# Mutating a helical minibinder against a CHRD domain-containing protein

The target, a CHRD domain-containing protein from the PVC group (possibly just one domain of it): MAFVNNRRRPAARQFLRAGLGFLALLVSGTVACAQSATSAPANKYVPQAHFVDVQRSFVPSGTAAVPGAGVRAFQDPEPEAGGTERFELRWYANPPGLPPGVVLLLETIQERSATIKNHVLRSDRKSEGHVRSVIEITPEQIRQAGRILKWRARIVWRGRLLATRTCPDWDG

The starting 77-residue minibinder: QEEDDLDDMIEGAYILAQALRNSDGENAEELLEILEEMWEEIEEFADSSILSRRSRRRYRSLARFLLRILRRFRRRR

The two are predicted to dock like this:
């Protein structure tokens, strides 16, 4: 029995759970053992984050279009598509912060496509406190499938879903 | 505890894998890299832990789903 658990963690904390498990077998009061385990913060950092705000803005192609090199400026490169859709994700990483590897996932549904499109940012640095992240939907993507109708933003770190924020009508 | 952590990792991997399935281009490559790293971590956890029958079933289901997706994208290179 003891050998089965040795690989899992060489730290001394393995005995803490095993010992409390014995108490559970003897008496139904072992629910208190789970309470003792709730002091895990001293042993393990628990990642937390939340969205503060998600602001979207749209920059029409005709607003800041770079003059084409002799090409028709009349017809903005994507006059039908209309420009860039920008999502500014403001979020907060609780102390002591999130090690590198935070993934911001933005799911979108566009006017002319029922398929969920995904846009991702990956953090390669520690995130702590207020963080601002920007995801832009390119004019090409807008031209292909239209404006963004629905969106859902998520914060994921090492498999943990830390936060979700959706547009009001994401579910319908 | 360790099973709760594994369940969280499986849930996050499932979310990202579904996102990868619907992705193309540059976003797909980045998601693929992230999933491969996360899968290695999940695999290590599962190998070093004693899992309940239910957790093992969930792990195997995820593994099959991820491997199918990852094979498809690795061939595209």
């Amino acid at each position: 029995m003891a050998f089965v658990n040795n690989r899992r963690r060489p730290a001394a904390r393995q005995f803490l759970r095993a010992g409390l498990g014995f108490l559970a077998l003897l008496v139904s009061g072992t629910v208190a053992c789970a309470q003792s385990a709730t002091s895990a913060p001293a042993n393990k950092y628990v990642p937390q984050a939340h969205f503060v705000d998600v602001q979207r803005s749209f920059v029409p192609s005709g607003t800041a279009a770079v003059p084409g090199a002799g090409v028709r400026a009349f017809q903005d490169p994507e006059p039908e598509a209309g420009g860039t859709e920008r999502f500014e994700l403001r979020w907060y990483a609780n102390p002591p912060g999130l090690p590198p590897g935070v993934v911001l996932l933005l799911e979108t549904i566009q006017e002319r496509s029922a398929t969920i499109k995904n846009h991702v940012l990956r953090s390669d640095r520690k995130s702590e406190g207020h963080v601002r992240s920007v995801i832009e939907i390119t004019p090409e993507q807008i031209r292909q499938a239209g404006r963004i109708l629905k969106w859902r933003a998520r914060i994921v770190w090492r498999g943990r879903l830390l936060a979700t924020r959706t547009c009001p009508d994401w579910d319908g | 505890q360790e099973e709760d952590d594994l369940d969280d990792m499986i849930e996050g991997a499932y979310i990202l894998a579904q996102a990868l399935r619907n992705s193309d281009g540059e976003n797909a490559e980045e998601l693929l890299e992230i999933l491969e790293e996360m899968w290695e971590e999940i695999e290590e956890f599962a190998d070093s832990s004693i899992l309940s029958r239910r957790s093992r079933r969930r792990y195997r289901s995820l593994a099959r789903f991820l491997l199918r997706i990852l094979r498809r994208f690795r061939r595209r290179r």

The target site comprised strands bearing Val103, Leu105, Asn118, Val120, Arg122, Arg154, Arg160 and Leu161, along with loop residues including Lys44, Val46, Ile116, Arg158 and Gly159. Every structure and binding outcome below was computed, not measured. Each step mutated the best design so far, called the parent.

## Step 1: Glu37→Tyr

With Glu37→Tyr in helix 2, predicted binding stayed about level. Neither the starting design nor this variant could be placed reliably on the target, so trading an acid for an aromatic ring left no contacts to interpret. The parent was kept.

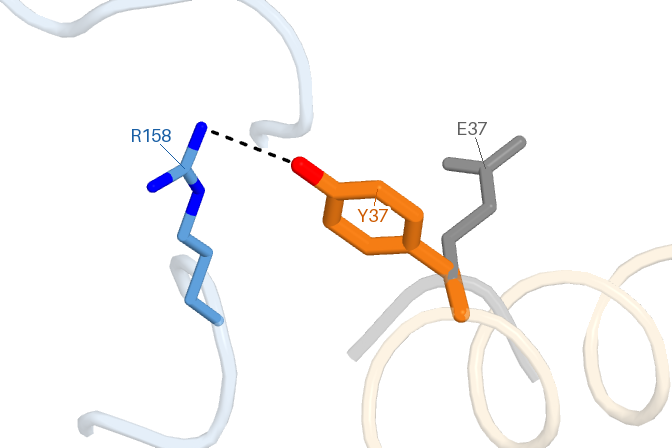
Glu37→Tyr near target Arg158, with the old side chain gray, the new one orange and target residues blue. In every panel, a dashed line is a polar contact in that particular model; only those that persist from model to model count as bonds in the text.

## Step 2: Ile34→Lys

Carrying Ile34→Lys in helix 2, the binder was predicted to bind less well than the parent. A charge may have been unwelcome at this hydrophobic position, but both placements were too uncertain to tell. The mutation was dropped.

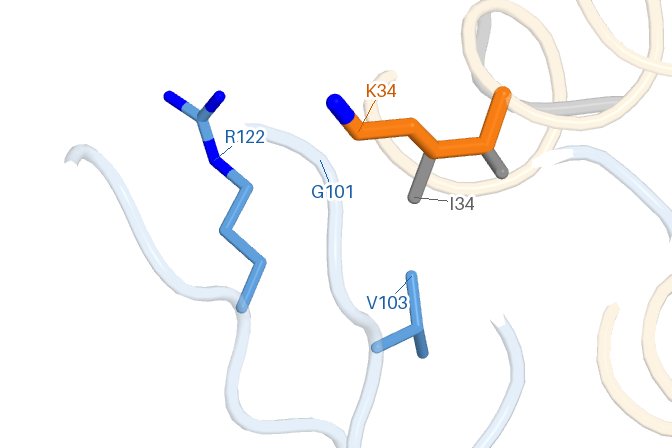
Ile34→Lys with target Gly101, Val103 and Arg122.

## Step 3: Asp5→Tyr/Glu30→Lys/Glu37→Ala

Asp5→Tyr/Glu30→Lys/Glu37→Ala came out as probably indistinguishable from the parent in modelled binding. Removing one acid from helix 1 and two from helix 2 left the docking unresolved, and nothing was carried forward.

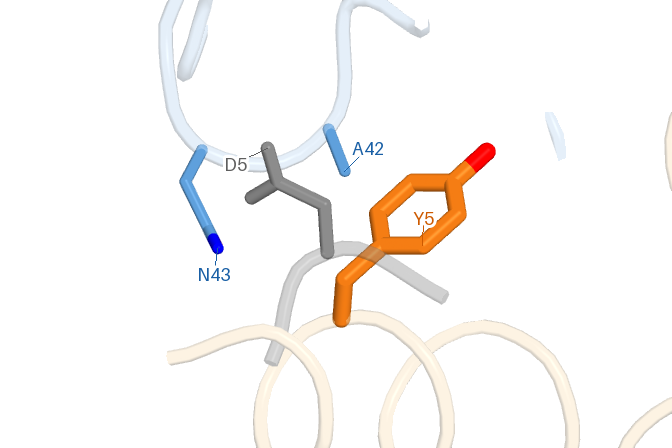
Asp5→Tyr with target Ala42 and Asn43.

## Step 4: Asp5→Glu/Ser48→Asp

Asp5→Glu/Ser48→Asp made little difference to how well the binder was expected to bind. A longer acid in helix 1 and an extra one in helix 2 still gave no dependable placement, so the starting design remained the parent.

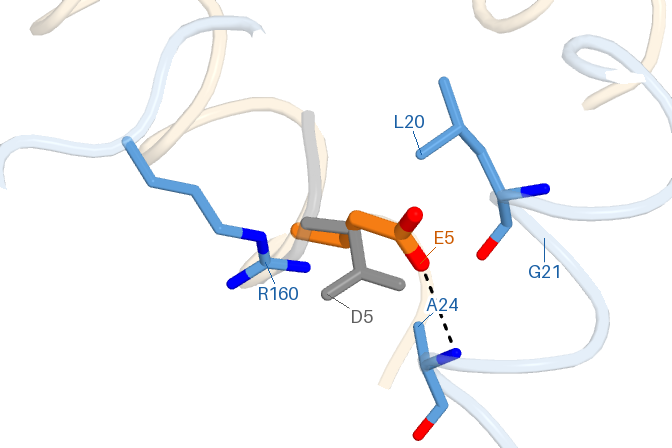
Asp5→Glu with target Leu20, Gly21, Ala24 and Arg160.

## Step 5: Ile15→Val

With Ile15→Val in helix 1, predicted binding went up. The binder now had a credible pose, with Val15 resting against target Arg154. Valine keeps isoleucine's branching but is one carbon smaller, which may have let the helix settle closer to the strands. This variant became the parent.

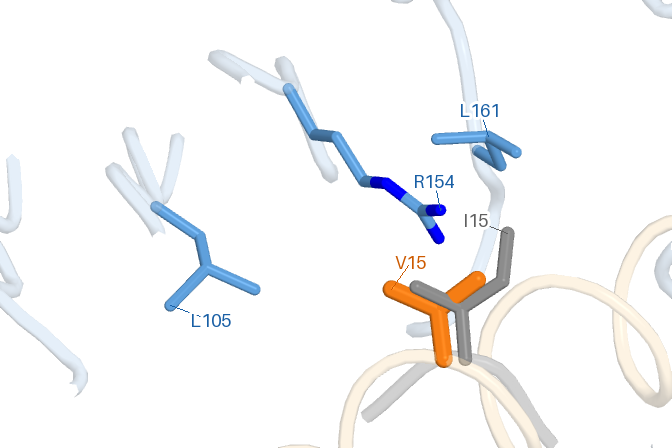
Ile15→Val with target Leu105, Arg154 and Leu161.

## Step 6: Asp5→Ile/Asp8→Met

Carrying Asp5→Ile/Asp8→Met in helix 1, the binder was essentially unchanged in computed binding. Asp5 had formed a salt bridge with target Arg160, while Asp8 had only grazed Gly159 and Arg160. In a shifted pose, Ile5 lay against target Lys44 and Val46, and Met8 against Val46.

Binder Glu41 took over the bridge to Arg160, but binder Gly12 lost its backbone hydrogen bond to Gly159. Gains and losses plausibly cancelled, and the parent stayed.

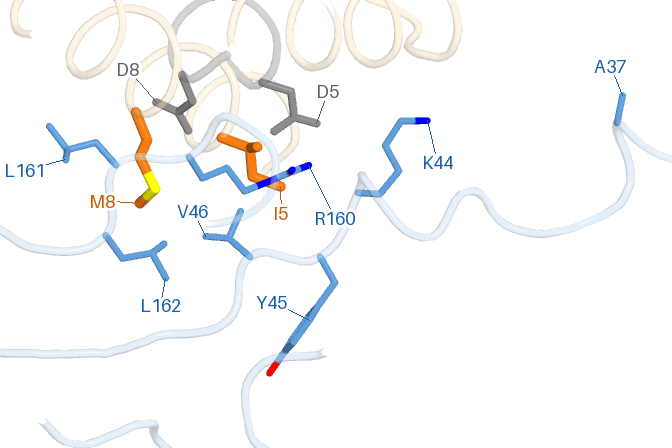
Asp5→Ile/Asp8→Met with target residues including Lys44, Val46, Arg160 and Leu161.

## Step 7: Asp5→Ile/Asp8→Met/Asn27→Thr

Asp5→Ile/Asp8→Met/Asn27→Thr was flagged by the prediction as probably far tighter than the parent. Ile5 again exchanged the salt bridge for packing against target Lys44 and Val46. Met8 now met both Val46 and Arg160, and its backbone hydrogen-bonded to that of target Leu161. In helix 2, Thr27 sat against target Asn118, which Asn27 had merely brushed.

As the pose shifted, binder Ala19 reached Asn118 and binder Glu33 paired with target Arg122, though Gly12 again lost its bond. Only Asn27→Thr separated this from step 6, so it made the difference in this background, perhaps by reseating the helices. It was never tried alone. All three mutations were kept.

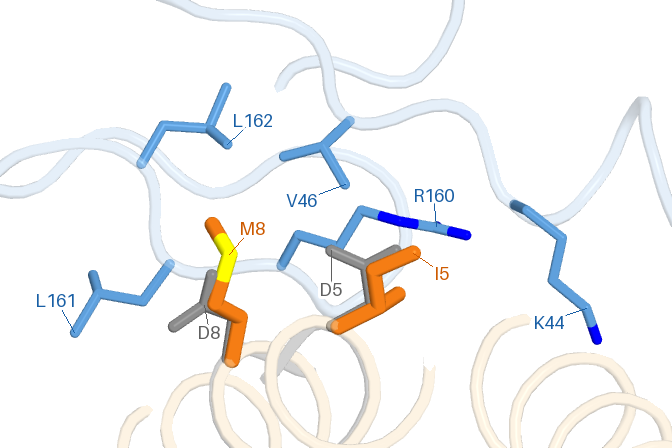
Asp5→Ile/Asp8→Met with target Lys44, Val46, Arg160, Leu161 and Leu162.

## Step 8: Met38→Arg

Met38→Arg in helix 2 made the modelled binding far worse. Met38 had lain against target Gly159, and the variant could no longer be docked reliably. With Arg158 and Arg160 flanking that glycine, charge repulsion was a plausible cause. Met38 stayed.

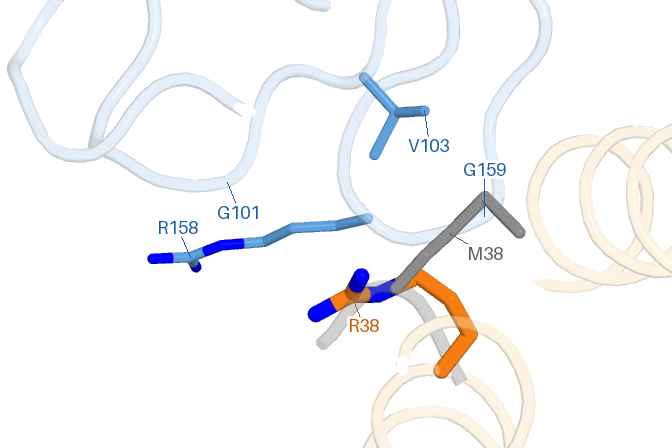
Met38→Arg with target Gly101, Val103, Arg158 and Gly159.

## Step 9: Ala13→Ser/Asn22→Gln

With Ala13→Ser/Asn22→Gln in helix 1, predicted binding rose. Position 13 only skimmed target Gly159 before and after. Asn22 had hardly reached target Ile116 and Asn118, whereas the longer Gln22 packed against the first and hydrogen-bonded to the second.

That extra reach may have helped, but the mutations were not separated, and the pose shifted, taking binder Thr27 off Asn118. Both were carried forward.

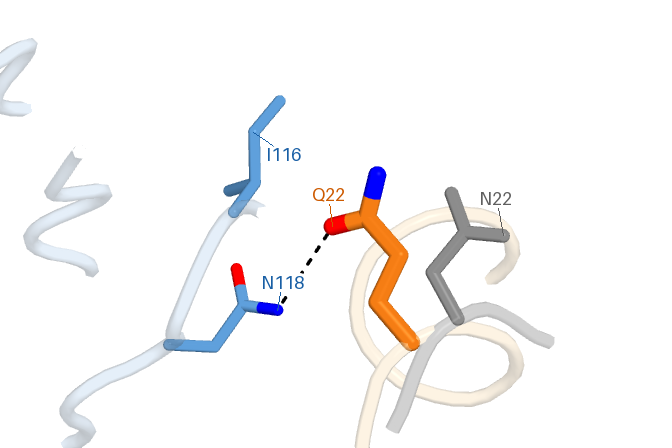
Asn22→Gln with target Ile116 and Asn118.

## Step 10: Leu31→Tyr

Carrying Leu31→Tyr in helix 2, the binder was severely impaired in predicted binding. Leu31 had made hydrophobic contact with target Val120, and the variant had no trustworthy placement. The larger, hydroxyl-tipped ring probably did not fit, and leucine was retained.

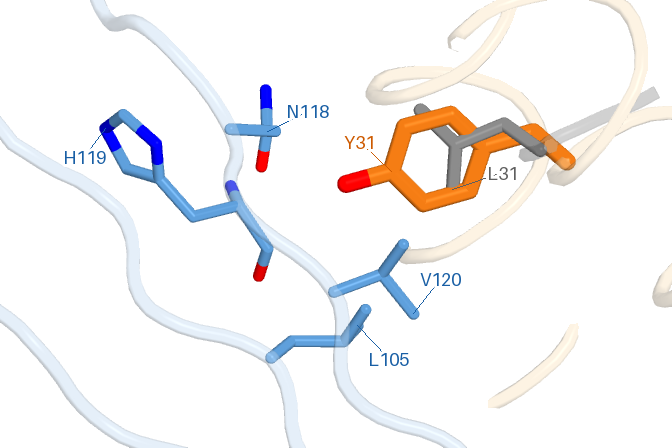
Leu31→Tyr with target Leu105, Asn118, His119 and Val120.

## Step 11: Val15→Gln/Glu30→Ile

Val15→Gln/Glu30→Ile was computed to be probably much looser than the parent. Gln15 kept the packing against target Arg154 and added a hydrogen bond, while position 30 moved from target Arg122 to Val120.

However, the pose shifted: binder Met8 lost its backbone bond to Leu161, and binder Ala19 lost its packing against Leu105 and its backbone bond to Asn118. Those losses may have outweighed the local gains. Neither mutation was kept.

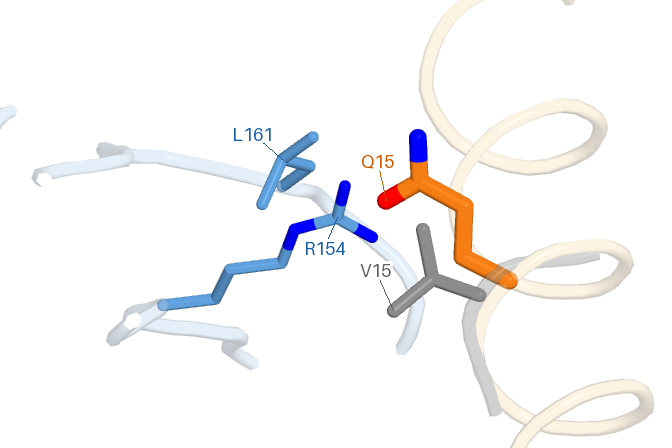
Val15→Gln with target Arg154 and Leu161.

## Step 12: Ala19→Leu/Glu37→Ala

Ala19→Leu/Glu37→Ala made the expected binding far worse. Ala19 in helix 1 had nestled against target Leu105 and Asn118, and Glu37 had formed a salt bridge with target Arg122. The variant lacked a reliable pose, perhaps through crowding by leucine, loss of the bridge, or both. It was discarded.

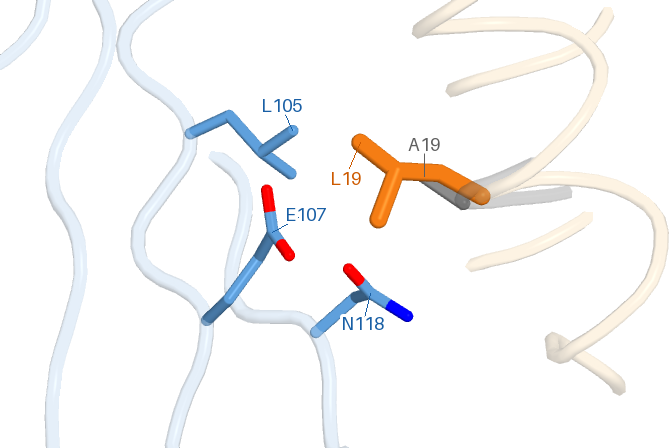
Ala19→Leu with target Leu105, Glu107 and Asn118.

## Step 13: Glu2→Trp/Ser49→Phe

With Glu2→Trp/Ser49→Phe, predicted binding went down. Neither position 2 in helix 1 nor position 49 in a loop touched the target consistently, before or after becoming aromatic. The pose was different, but the contacts did not explain the decline. The parent stood.

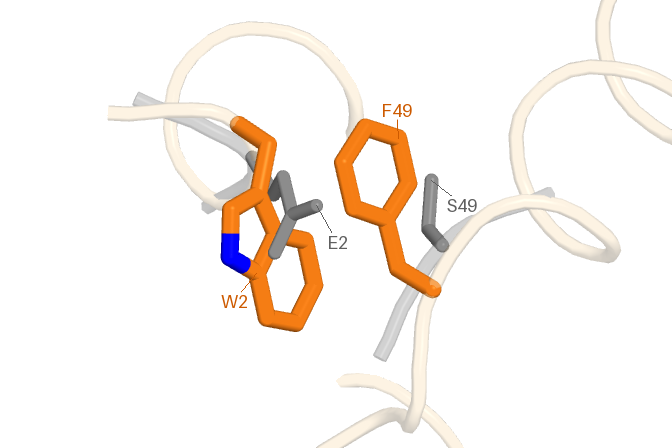
Glu2→Trp/Ser49→Phe, with no target residue near enough to draw.

## Step 14: Ala19→Pro/Glu30→Tyr/Met38→Phe

Carrying Ala19→Pro/Glu30→Tyr/Met38→Phe, the binder fell far below the parent in modelled binding. Ala19 had contacted target Leu105 and Asn118, Glu30 had met Arg122, and Met38 had covered Gly159. Now the docking was uncertain. Proline may have distorted helix 1, and the rings may have crowded the interface, but no single mutation could be blamed. All were dropped.

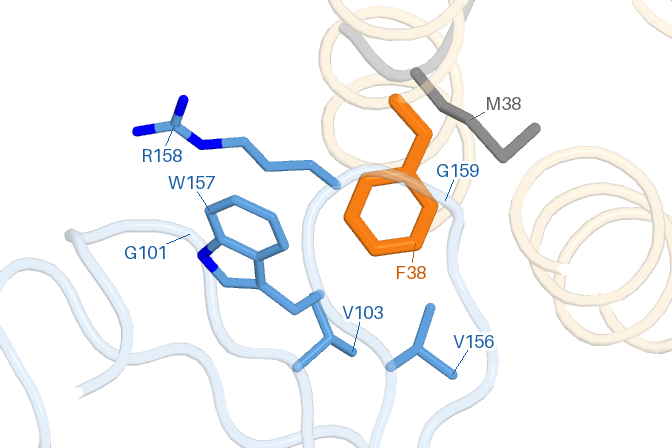
Met38→Phe with target residues including Val103, Val156, Arg158 and Gly159.

## Step 15: Glu41→Gly/Glu44→Ser/Arg77→Met

Glu41→Gly/Glu44→Ser/Arg77→Met registered as probably indistinguishable from the parent in predicted affinity. In helix 2, glycine gave up Glu41's packing against target Arg158, and Ser44 newly grazed target Leu20 in a different pose. Terminal position 77 made no lasting contact either way. The contacts left the level result unexplained, and the parent was retained.

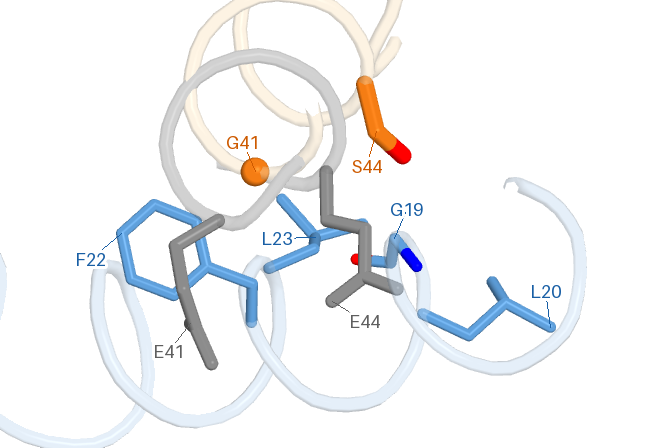
Glu41→Gly/Glu44→Ser with target Gly19, Leu20, Phe22 and Leu23.

## Step 16: Gln1→Asn/Asp4→Arg

Gln1→Asn/Asp4→Arg made the binder bind better in the prediction. Neither original residue had held a consistent contact. In a shifted pose, terminal Asn1 brushed target Lys44 and Val46, and Arg4 in helix 1 leaned on Val46. Arginine's long aliphatic stem may have offered packing that aspartate could not, although the two mutations were only tested together. Both were kept.

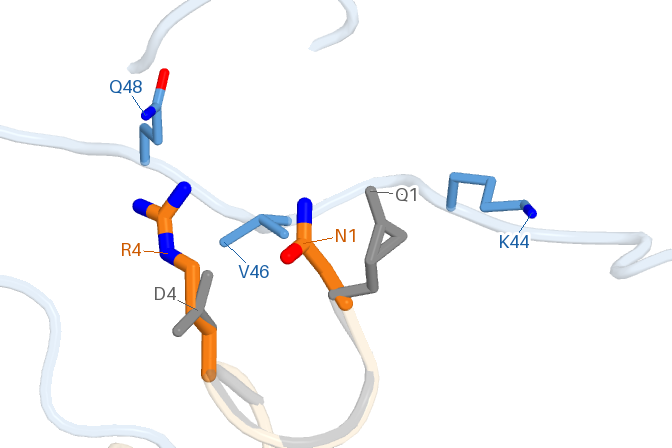
Gln1→Asn/Asp4→Arg with target Lys44, Val46 and Gln48.

## The best design and what this target wants

The step 16 design was the best overall, with a confidently modelled interface and far better predicted binding than the start. It carried Gln1→Asn/Asp4→Arg/Asp5→Ile/Asp8→Met/Ala13→Ser/Ile15→Val/Asn22→Gln/Asn27→Thr.

Its sequence: NEERILDMMIEGSYVLAQALRQSDGETAEELLEILEEMWEEIEEFADSSILSRRSRRRYRSLARFLLRILRRFRRRR

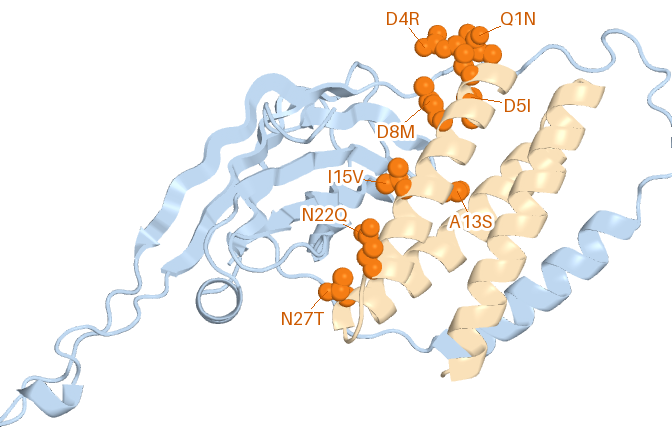
The final complex, with the target pale blue, the binder pale orange and side chains that differ from the start as orange spheres.

Along helix 1, the predictions favored long side chains near the start: Arg4 against target Val46, Met8 against Pro47 and Arg160 with a backbone bond to Leu161, and Met9 against Arg160. Small nonpolar residues suited the stretch that followed, with Val15 on target Arg154 and Ala19 on Leu105 and Asn118. Beyond them, polar Gln22 and Ser23 hydrogen-bonded to target Asn118.

On helix 2, they favored nonaromatic hydrophobic residues: Leu31 on target Val120, Ile34 on Val103 and Arg122, and Met38 on Gly159. Thr27 helped alongside Ile5 and Met8, although its own contact did not last. Binder acids complemented the target's arginines, with Glu33 bridging to Arg9 and Arg122, Glu37 to Arg122, and the apparently more dispensable Glu41 to Arg158.

The predictions argued against positive charge at binder positions 34 and 38, and against tyrosine at 31. Less certainly, because these came only in combinations, they disfavored glutamine at 15, leucine or proline at 19, and aromatics at 2 and 49.